The target is a bacterial nucleotidyltransferase, or possibly one domain of it. Its binding site is a mostly helical surface with adjoining loops, where nonpolar side chains lie among many charged ones.

Target sequence: MNPKKRDNFLKALDSLEEAIALPIENQRDIAGIIKNFEFVYELGWKFLKAYLEDQGMESGSPKDVLTKAFQSKIINDEKIWLEIIQARNLSVHTYDRELAEKLVSNIKNDYMNSFRELKNIH

The starting design is a minibinder of 87 residues: SPEEEAKAYWDDLKPLVDIMLDDALDDPDEEELKEDIDEIKEMVKEAFQLFMNSPDFEELFKSFDPEDVRKEIDEYFDEVIEKIENQ

Predicted complex (target, then binder):
Amino acid sequence: MNPKKRDNFLKALDSLEEAIALPIENQRDIAGIIKNFEFVYELGWKFLKAYLEDQGMESGSPKDVLTKAFQSKIINDEKIWLEIIQARNLSVHTYDRELAEKLVSNIKNDYMNSFRELKNIH
Amino acid sequence: SPEEEAKAYWDDLKPLVDIMLDDALDDPDEEELKEDIDEIKEMVKEAFQLFMNSPDFEELFKSFDPEDVRKEIDEYFDEVIEKIENQ
Repeated sequence: MNPKKRDNFLKALDSLEEAIALPIENQRDIAGIIKNFEFVYELGWKFLKAYLEDQGMESGSPKDVLTKAFQSKIINDEKIWLEIIQARNLSVHTYDRELAEKLVSNIKNDYMNSFRELKNIH
Repeated sequence: SPEEEAKAYWDDLKPLVDIMLDDALDDPDEEELKEDIDEIKEMVKEAFQLFMNSPDFEELFKSFDPEDVRKEIDEYFDEVIEKIENQ
């Protein structure tokens, strides 16, 4: 296990936890949450990748990493993680207020628990 | 001012960028490290593009020349790369 990768993921996740706990007052808050989500996603799948490689498994793309993590019972819901991948790919084009607000809602309500599950990995 | 808002956003973003860079520096392969750093740099540039074009801020930034922001971002990442190559 690589403790630095876990520690970096947890730092970014803590930042996202703090951001979503505050009232959303303007578009800067929304932009901040979305970017923080993007960083948490990037650190999360790379943490999983490093963990799988430490277990002797080869891995490549984010989707490949997540599939193997699911098959190995490291994560519990492959479907939600595939939705997270799609959300990450769309986040860089989310200029519309309604789409940005929907993404923030999905992060808060649907995606956070999946990120929190990664805390169980040592 | 648009300059102050851009600076404030960068100041908020930079701690997360530092985490991403620290994570990338854990990679022993120099070619993969440079690709990761370029990827992080592009994420930062896209974050500014999204912020400056967001509904509440697009009017503020409409006449703003983003070159100064780009230079600051480029200089930050150039320092990171120079440190790697010269260490």

The binder meets the site with its first two helices and the loop that follows them. All structures and outcomes here are computed rather than measured, with each effect resting on how a predictive model rates the interface. Every candidate carries one or more swaps in the binder and is compared with the template, the best design so far. Only a favorable candidate passes its swaps on.

L50K+D56T is computed to be unfavorable. In helix 2, the lysine keeps the leucine's contact with target Y95 and adds a salt bridge to target E38 and a hydrogen bond to the backbone of target S91. In the loop, however, threonine gives up the aspartate's salt bridge to target R97 and most of its contact with target Q27. These losses may outweigh the gains.

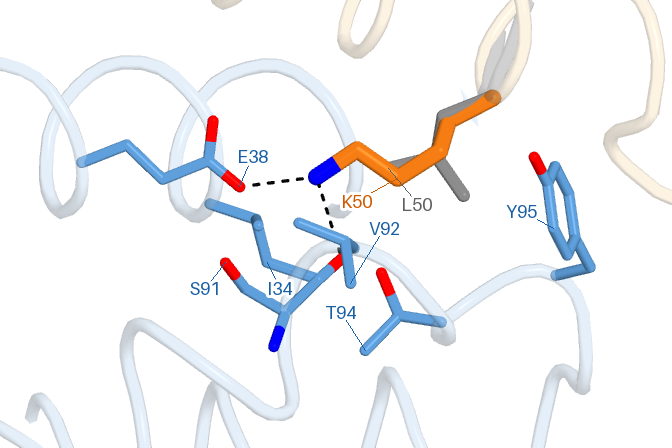
L50K beside target E38, S91, V92 and Y95, with the old side chain in gray, the new one in orange and target residues in blue. Each close-up shows one of several predicted models, with close polar atoms joined by dashes; the text counts only contacts that most of the models share.

L16M+L50A+P55Y is also computed to be unfavorable. Methionine in helix 1 retains target N36 and F39 and reaches target A12, while the loop tyrosine hydrogen-bonds to target Q27. Alanine is too short to rest against target Y95 as leucine does, a plausible cost that cannot be separated from the other swaps.

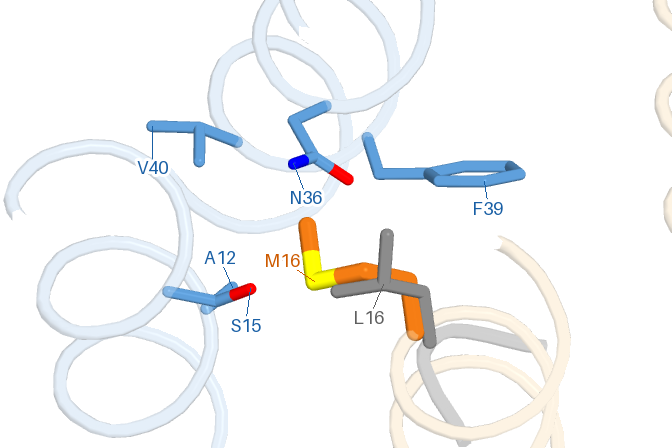
L16M with target A12, N36 and F39.

The single swap I19H is computed to be strongly unfavorable. The isoleucine, in helix 1, lies against target N8 and K11, and with histidine the binder can no longer be placed reliably. A polar ring probably substitutes poorly for a branched hydrocarbon against the carbon stems of these residues.

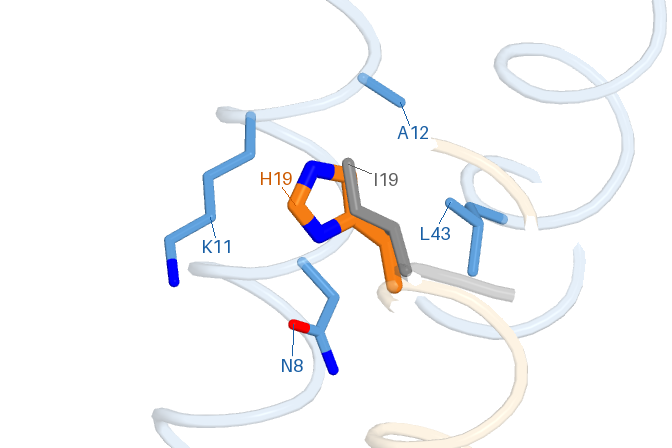
I19H with target N8, K11, A12 and L43.

For I19F+E46M, the computed effect is again strongly unfavorable, and the binding geometry is uncertain. The original E46, in helix 2, only grazes target V92. Since histidine alone has a similar effect, suspicion falls on position 19, where a ring may fit badly even when it is nonpolar.

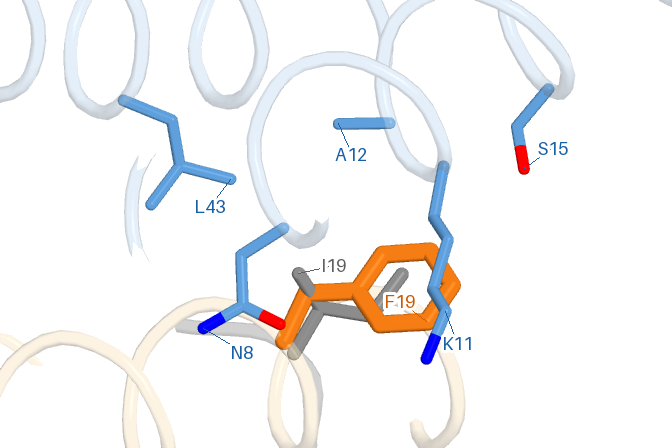
I19F with target N8, K11, A12 and S15.

E5K+V17A+A47R is computed to be unfavorable. In helix 1, the charge reversal removes a salt bridge to target R28, and alanine nearly loses the valine's contact with target F39. The arginine in helix 2 stays against target K35 and pairs with target E38, but binder F51 and F57 both leave target R28. Looser contact around that target arginine may explain the result.

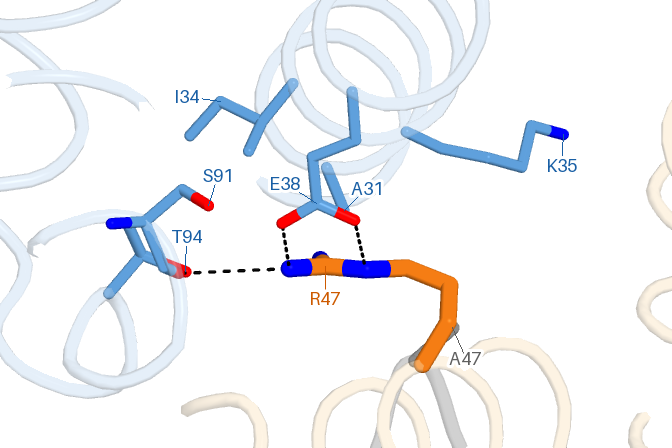
A47R with target I34, K35 and E38.

A8L+D26G+P66K is computed to be favorable and becomes the template. Leucine in helix 1 reaches target R28, with which alanine has no stable contact. Glycine sheds the aspartate's hydrogen bond to target N2 and most of its contact with target K4, while position 66, in helix 3, stays off the interface. Elsewhere, binder E39 gains a salt bridge to target K46. This bridge and the leucine's packing are plausible contributors, though no swap is tested alone.

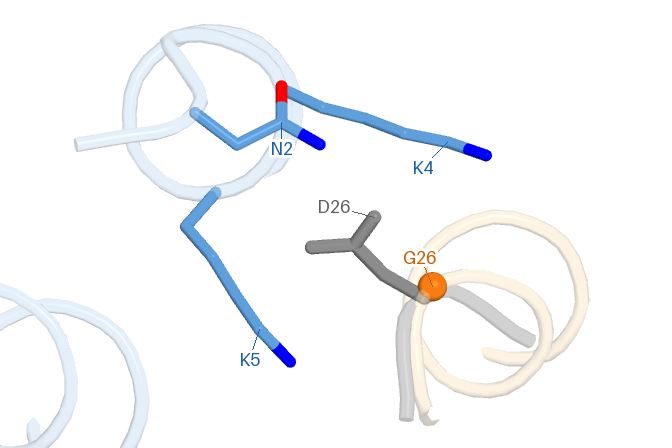
D26G with target N2, K4 and K5.

On this template, D22Y+G26K+E39W is computed to be strongly unfavorable. It removes the acids that pair with target K4 (from helix 1) and target K46 (from helix 2), and it puts a lysine near target K4. No dependable complex emerges, so a poorer charge match remains an inference.

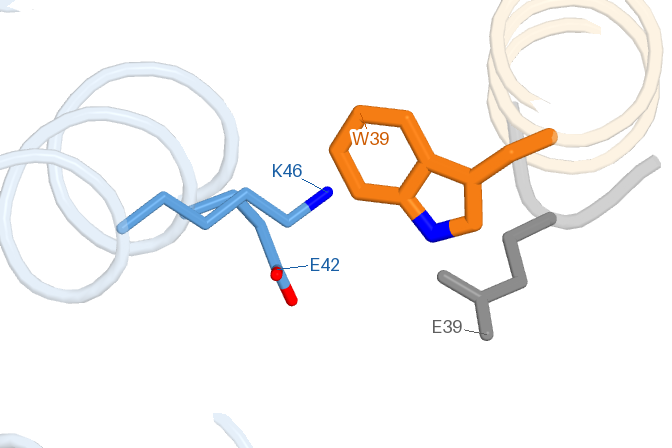
E39W with target E42 and K46.

D22A+L25I+F51Y is computed to be neutral, and the template stands. Alanine forfeits the salt bridge to target K4 and the hydrogen bond to target N8, and position 25 loses its faint contact with target K4. In helix 2, tyrosine keeps the phenylalanine's place on target R28 and adds target A31. Either the bonds of binder D22 are dispensable or the other swaps compensate.

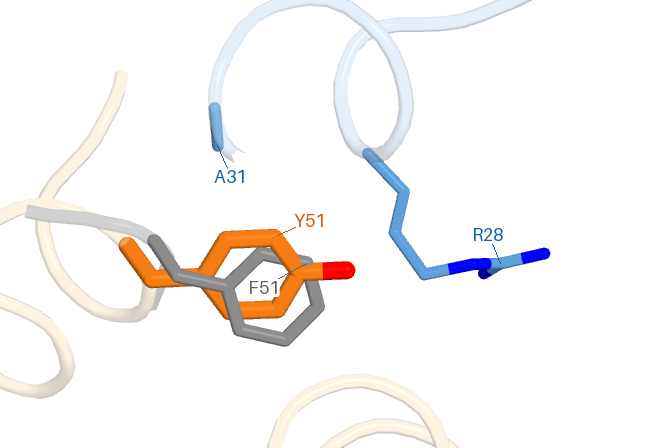
F51Y with target R28 and A31.

The candidate G26W+E39W+E46V is computed to be strongly unfavorable. Binder W26 settles against target N2 and K4, and binder V46 against target V92. Binder W39 trades the salt bridge to target K46 for contacts with target E42 and R88. Both candidates containing E39W fare badly, which suggests, without isolating it, that added bulk cannot replace that ion pair.

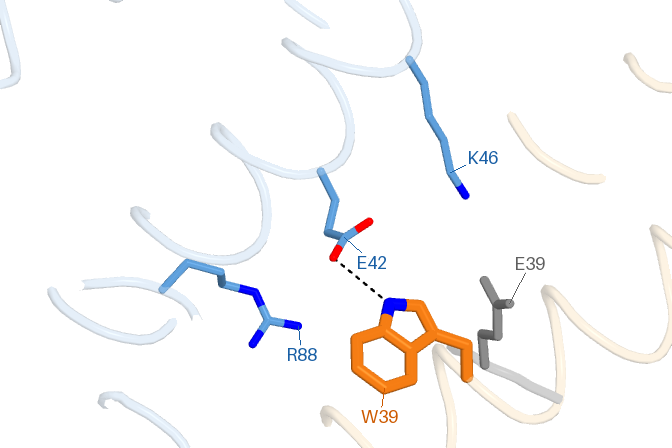
E39W with target E42, K46 and R88.

With L8Q+Q49Y+D56W, the computed effect is unfavorable. Glutamine at position 8 still touches target R28, but tyrosine in helix 2 loses the hydrogen bond from position 49 to target Y95. Tryptophan spreads across target Q27, I30, R97 and A100, sacrificing the aspartate's bonds to target R97 and the target Q27 backbone. Broader coverage seems not to repay the lost polar bonds.

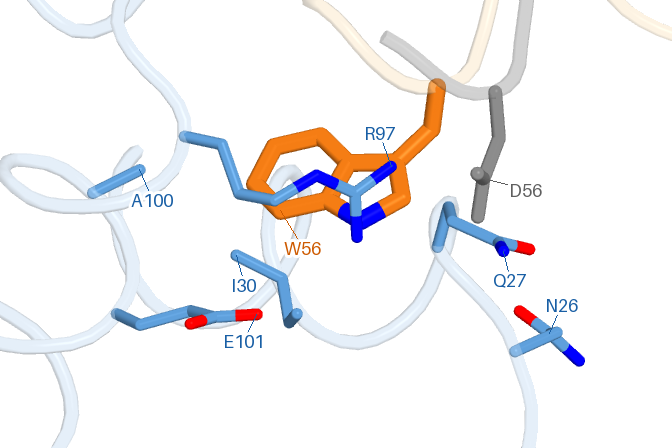
D56W with target Q27, I30, R97 and A100.

L13E alone is computed to be strongly unfavorable. The leucine, midway along helix 1, leans on target K35. Glutamate might seem a natural partner for lysine, yet the binder finds no trustworthy placement. The position probably needs nonpolar contact with the lysine's carbon chain, where a carboxylate would be costly to strip of water.

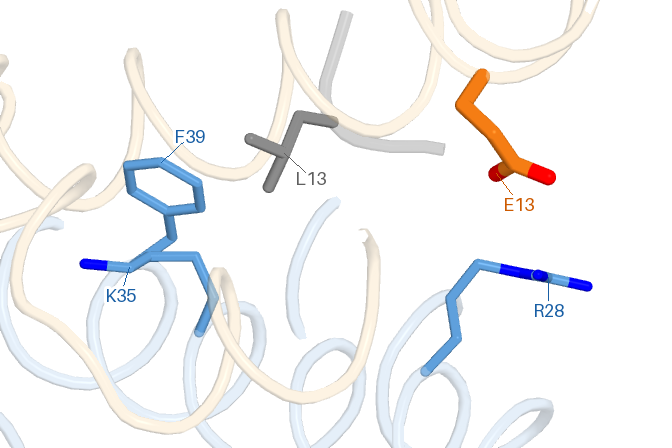
L13E, laid onto the template's pose, with target R28, K35 and F39.

L50E is computed to be neutral and is not kept. Leucine rests on target T94 and Y95, whereas glutamate touches target V92 and Y95 and forms a salt bridge to target K35. It also approaches target E38, so attraction and repulsion may roughly cancel.

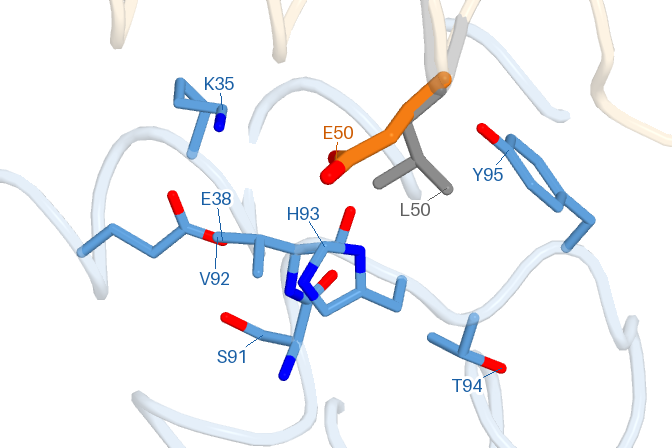
L50E with target K35, E38, V92 and Y95.

F51L+E58K is computed to be favorable, and both swaps enter the template. Leucine preserves the ring's contact with target R28, and loop position 58 has no lasting target contact in either form. Neighboring binder L50 now also reaches target A31, I34 and K35. The smaller residue at 51 may let helix 2 seat better, although an effect of the charge reversal cannot be excluded.

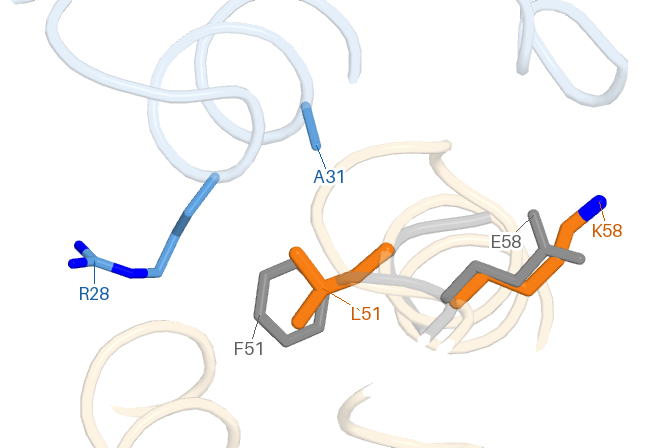
F51L+E58K with target R28 and A31.

L13M+S54V is computed to be strongly unfavorable. Binder L13 now lies on target F39, and methionine touches both that ring and target K35. Valine in the loop contacts target Q27, as serine does. Binder D23 loses its hydrogen bond to target N8 and binder L50 slips off target K35, but these modest shifts do not explain so large an effect.

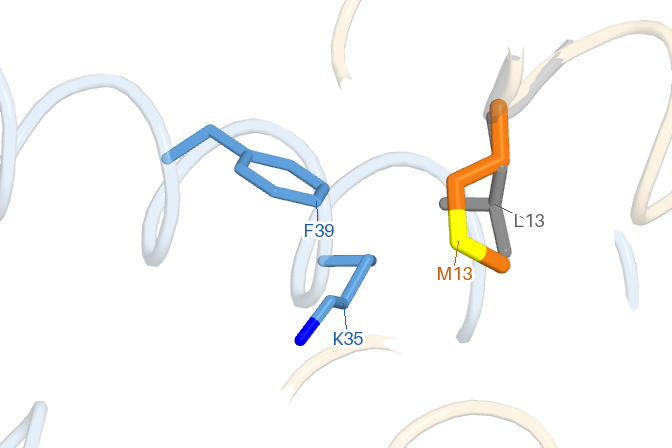
L13M with target K35 and F39.

Y9S+D56P is likewise computed to be strongly unfavorable, leaving the arrangement of the complex in doubt. Serine removes a helix 1 ring that covers target R28 and A31. Proline has neither the charge to pair with target R97 nor a backbone NH, so it may also break the backbone hydrogen bond to target Q27. Either swap could be responsible.

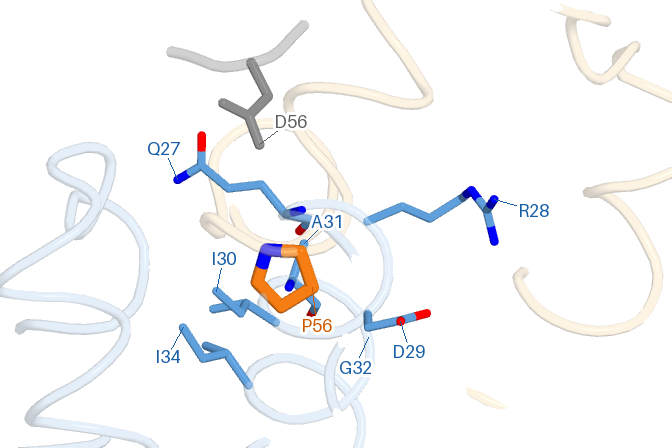
D56P, laid onto the template's pose, with target Q27, R28, I30 and A31.

The computed effect of D18E is neutral, so the template is unchanged. Neither acid at this helix 1 position makes persistent contact with the target, and the extra methylene presumably has little to affect.

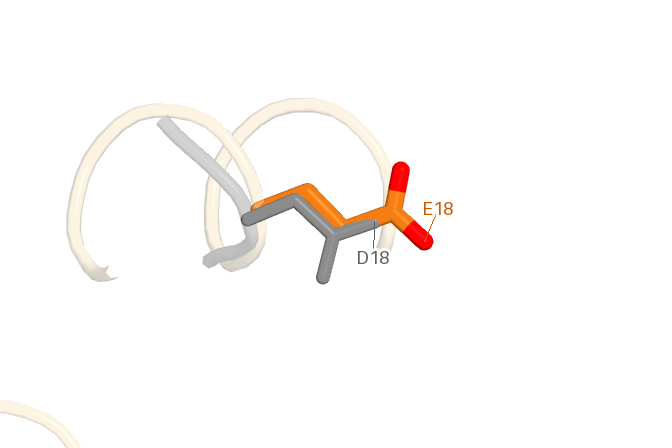
D18E, with no target residue close enough to be drawn.

Y9V is computed to be unfavorable. Valine still meets target R28 but falls short of target A31. In addition, binder L51 leaves target R28 and binder L50 leaves target I34 and T94. Despite some new contacts elsewhere, the large ring appears to support packing that extends into helix 2.

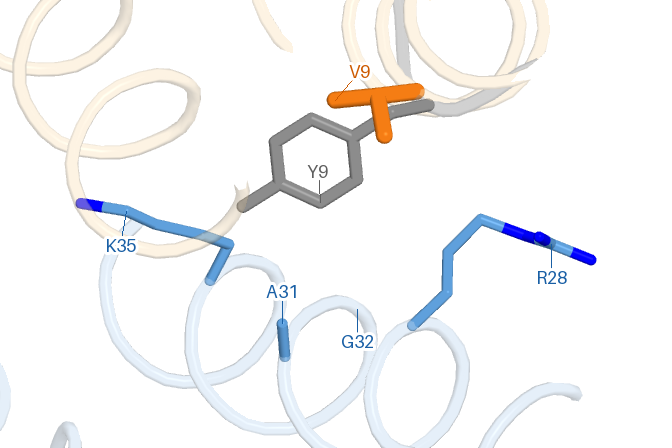
Y9V with target R28, A31, G32 and K35.

P55S is computed to be favorable and is carried forward. Proline simply rests against target Q27. With serine, the loop's backbone hydrogen-bonds to target Q27 and to the backbone of target Y95, which also bonds to the serine hydroxyl. Binder F57 gains contact with target N26. Freeing a backbone NH and adding a small polar side chain probably lets the loop satisfy exposed polar groups on the target.

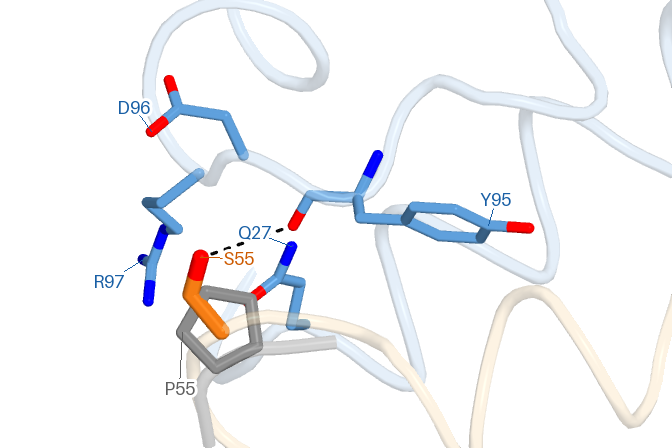
P55S with target Q27, Y95, D96 and R97.

This last candidate is the best design overall. It carries A8L+D26G+F51L+P55S+E58K+P66K and is computed to be strongly favorable relative to the start.

Final sequence: SPEEEAKLYWDDLKPLVDIMLDDALGDPDEEELKEDIDEIKEMVKEAFQLLMNSSDFKELFKSFDKEDVRKEIDEYFDEVIEKIENQ

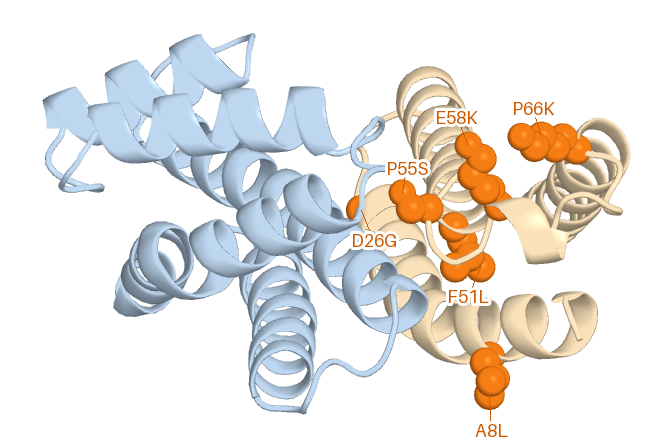
The whole final complex, with the target in pale blue, the binder in pale orange and the side chains that differ from the start as orange spheres.

Against this target, the predictions favor a nonpolar stripe along helix 1, where binder L13, L16 and M20 gather around target F39 and binder I19 meets target N8 and K11. Single swaps support leucine at 13, isoleucine at 19 and a large ring at 9 that spans target R28 and A31. Binder E5, L8 and L51 complete the cover of target R28, although the evidence for them comes from combined swaps. On helix 2, position 50 seems to need enough length to reach target Y95, with leucine and glutamate faring about equally.

Around this core, the predictions favor acids facing the target's basic residues, notably binder E39 opposite target K46 and binder D56 opposite target R97, again on evidence from combined swaps. Serine at 55, which bonds to the target's backbone, helps on its own. They argue against an acid at 13, a ring at 19, a small side chain at 9, and tryptophans that gain contact area at the price of a salt bridge.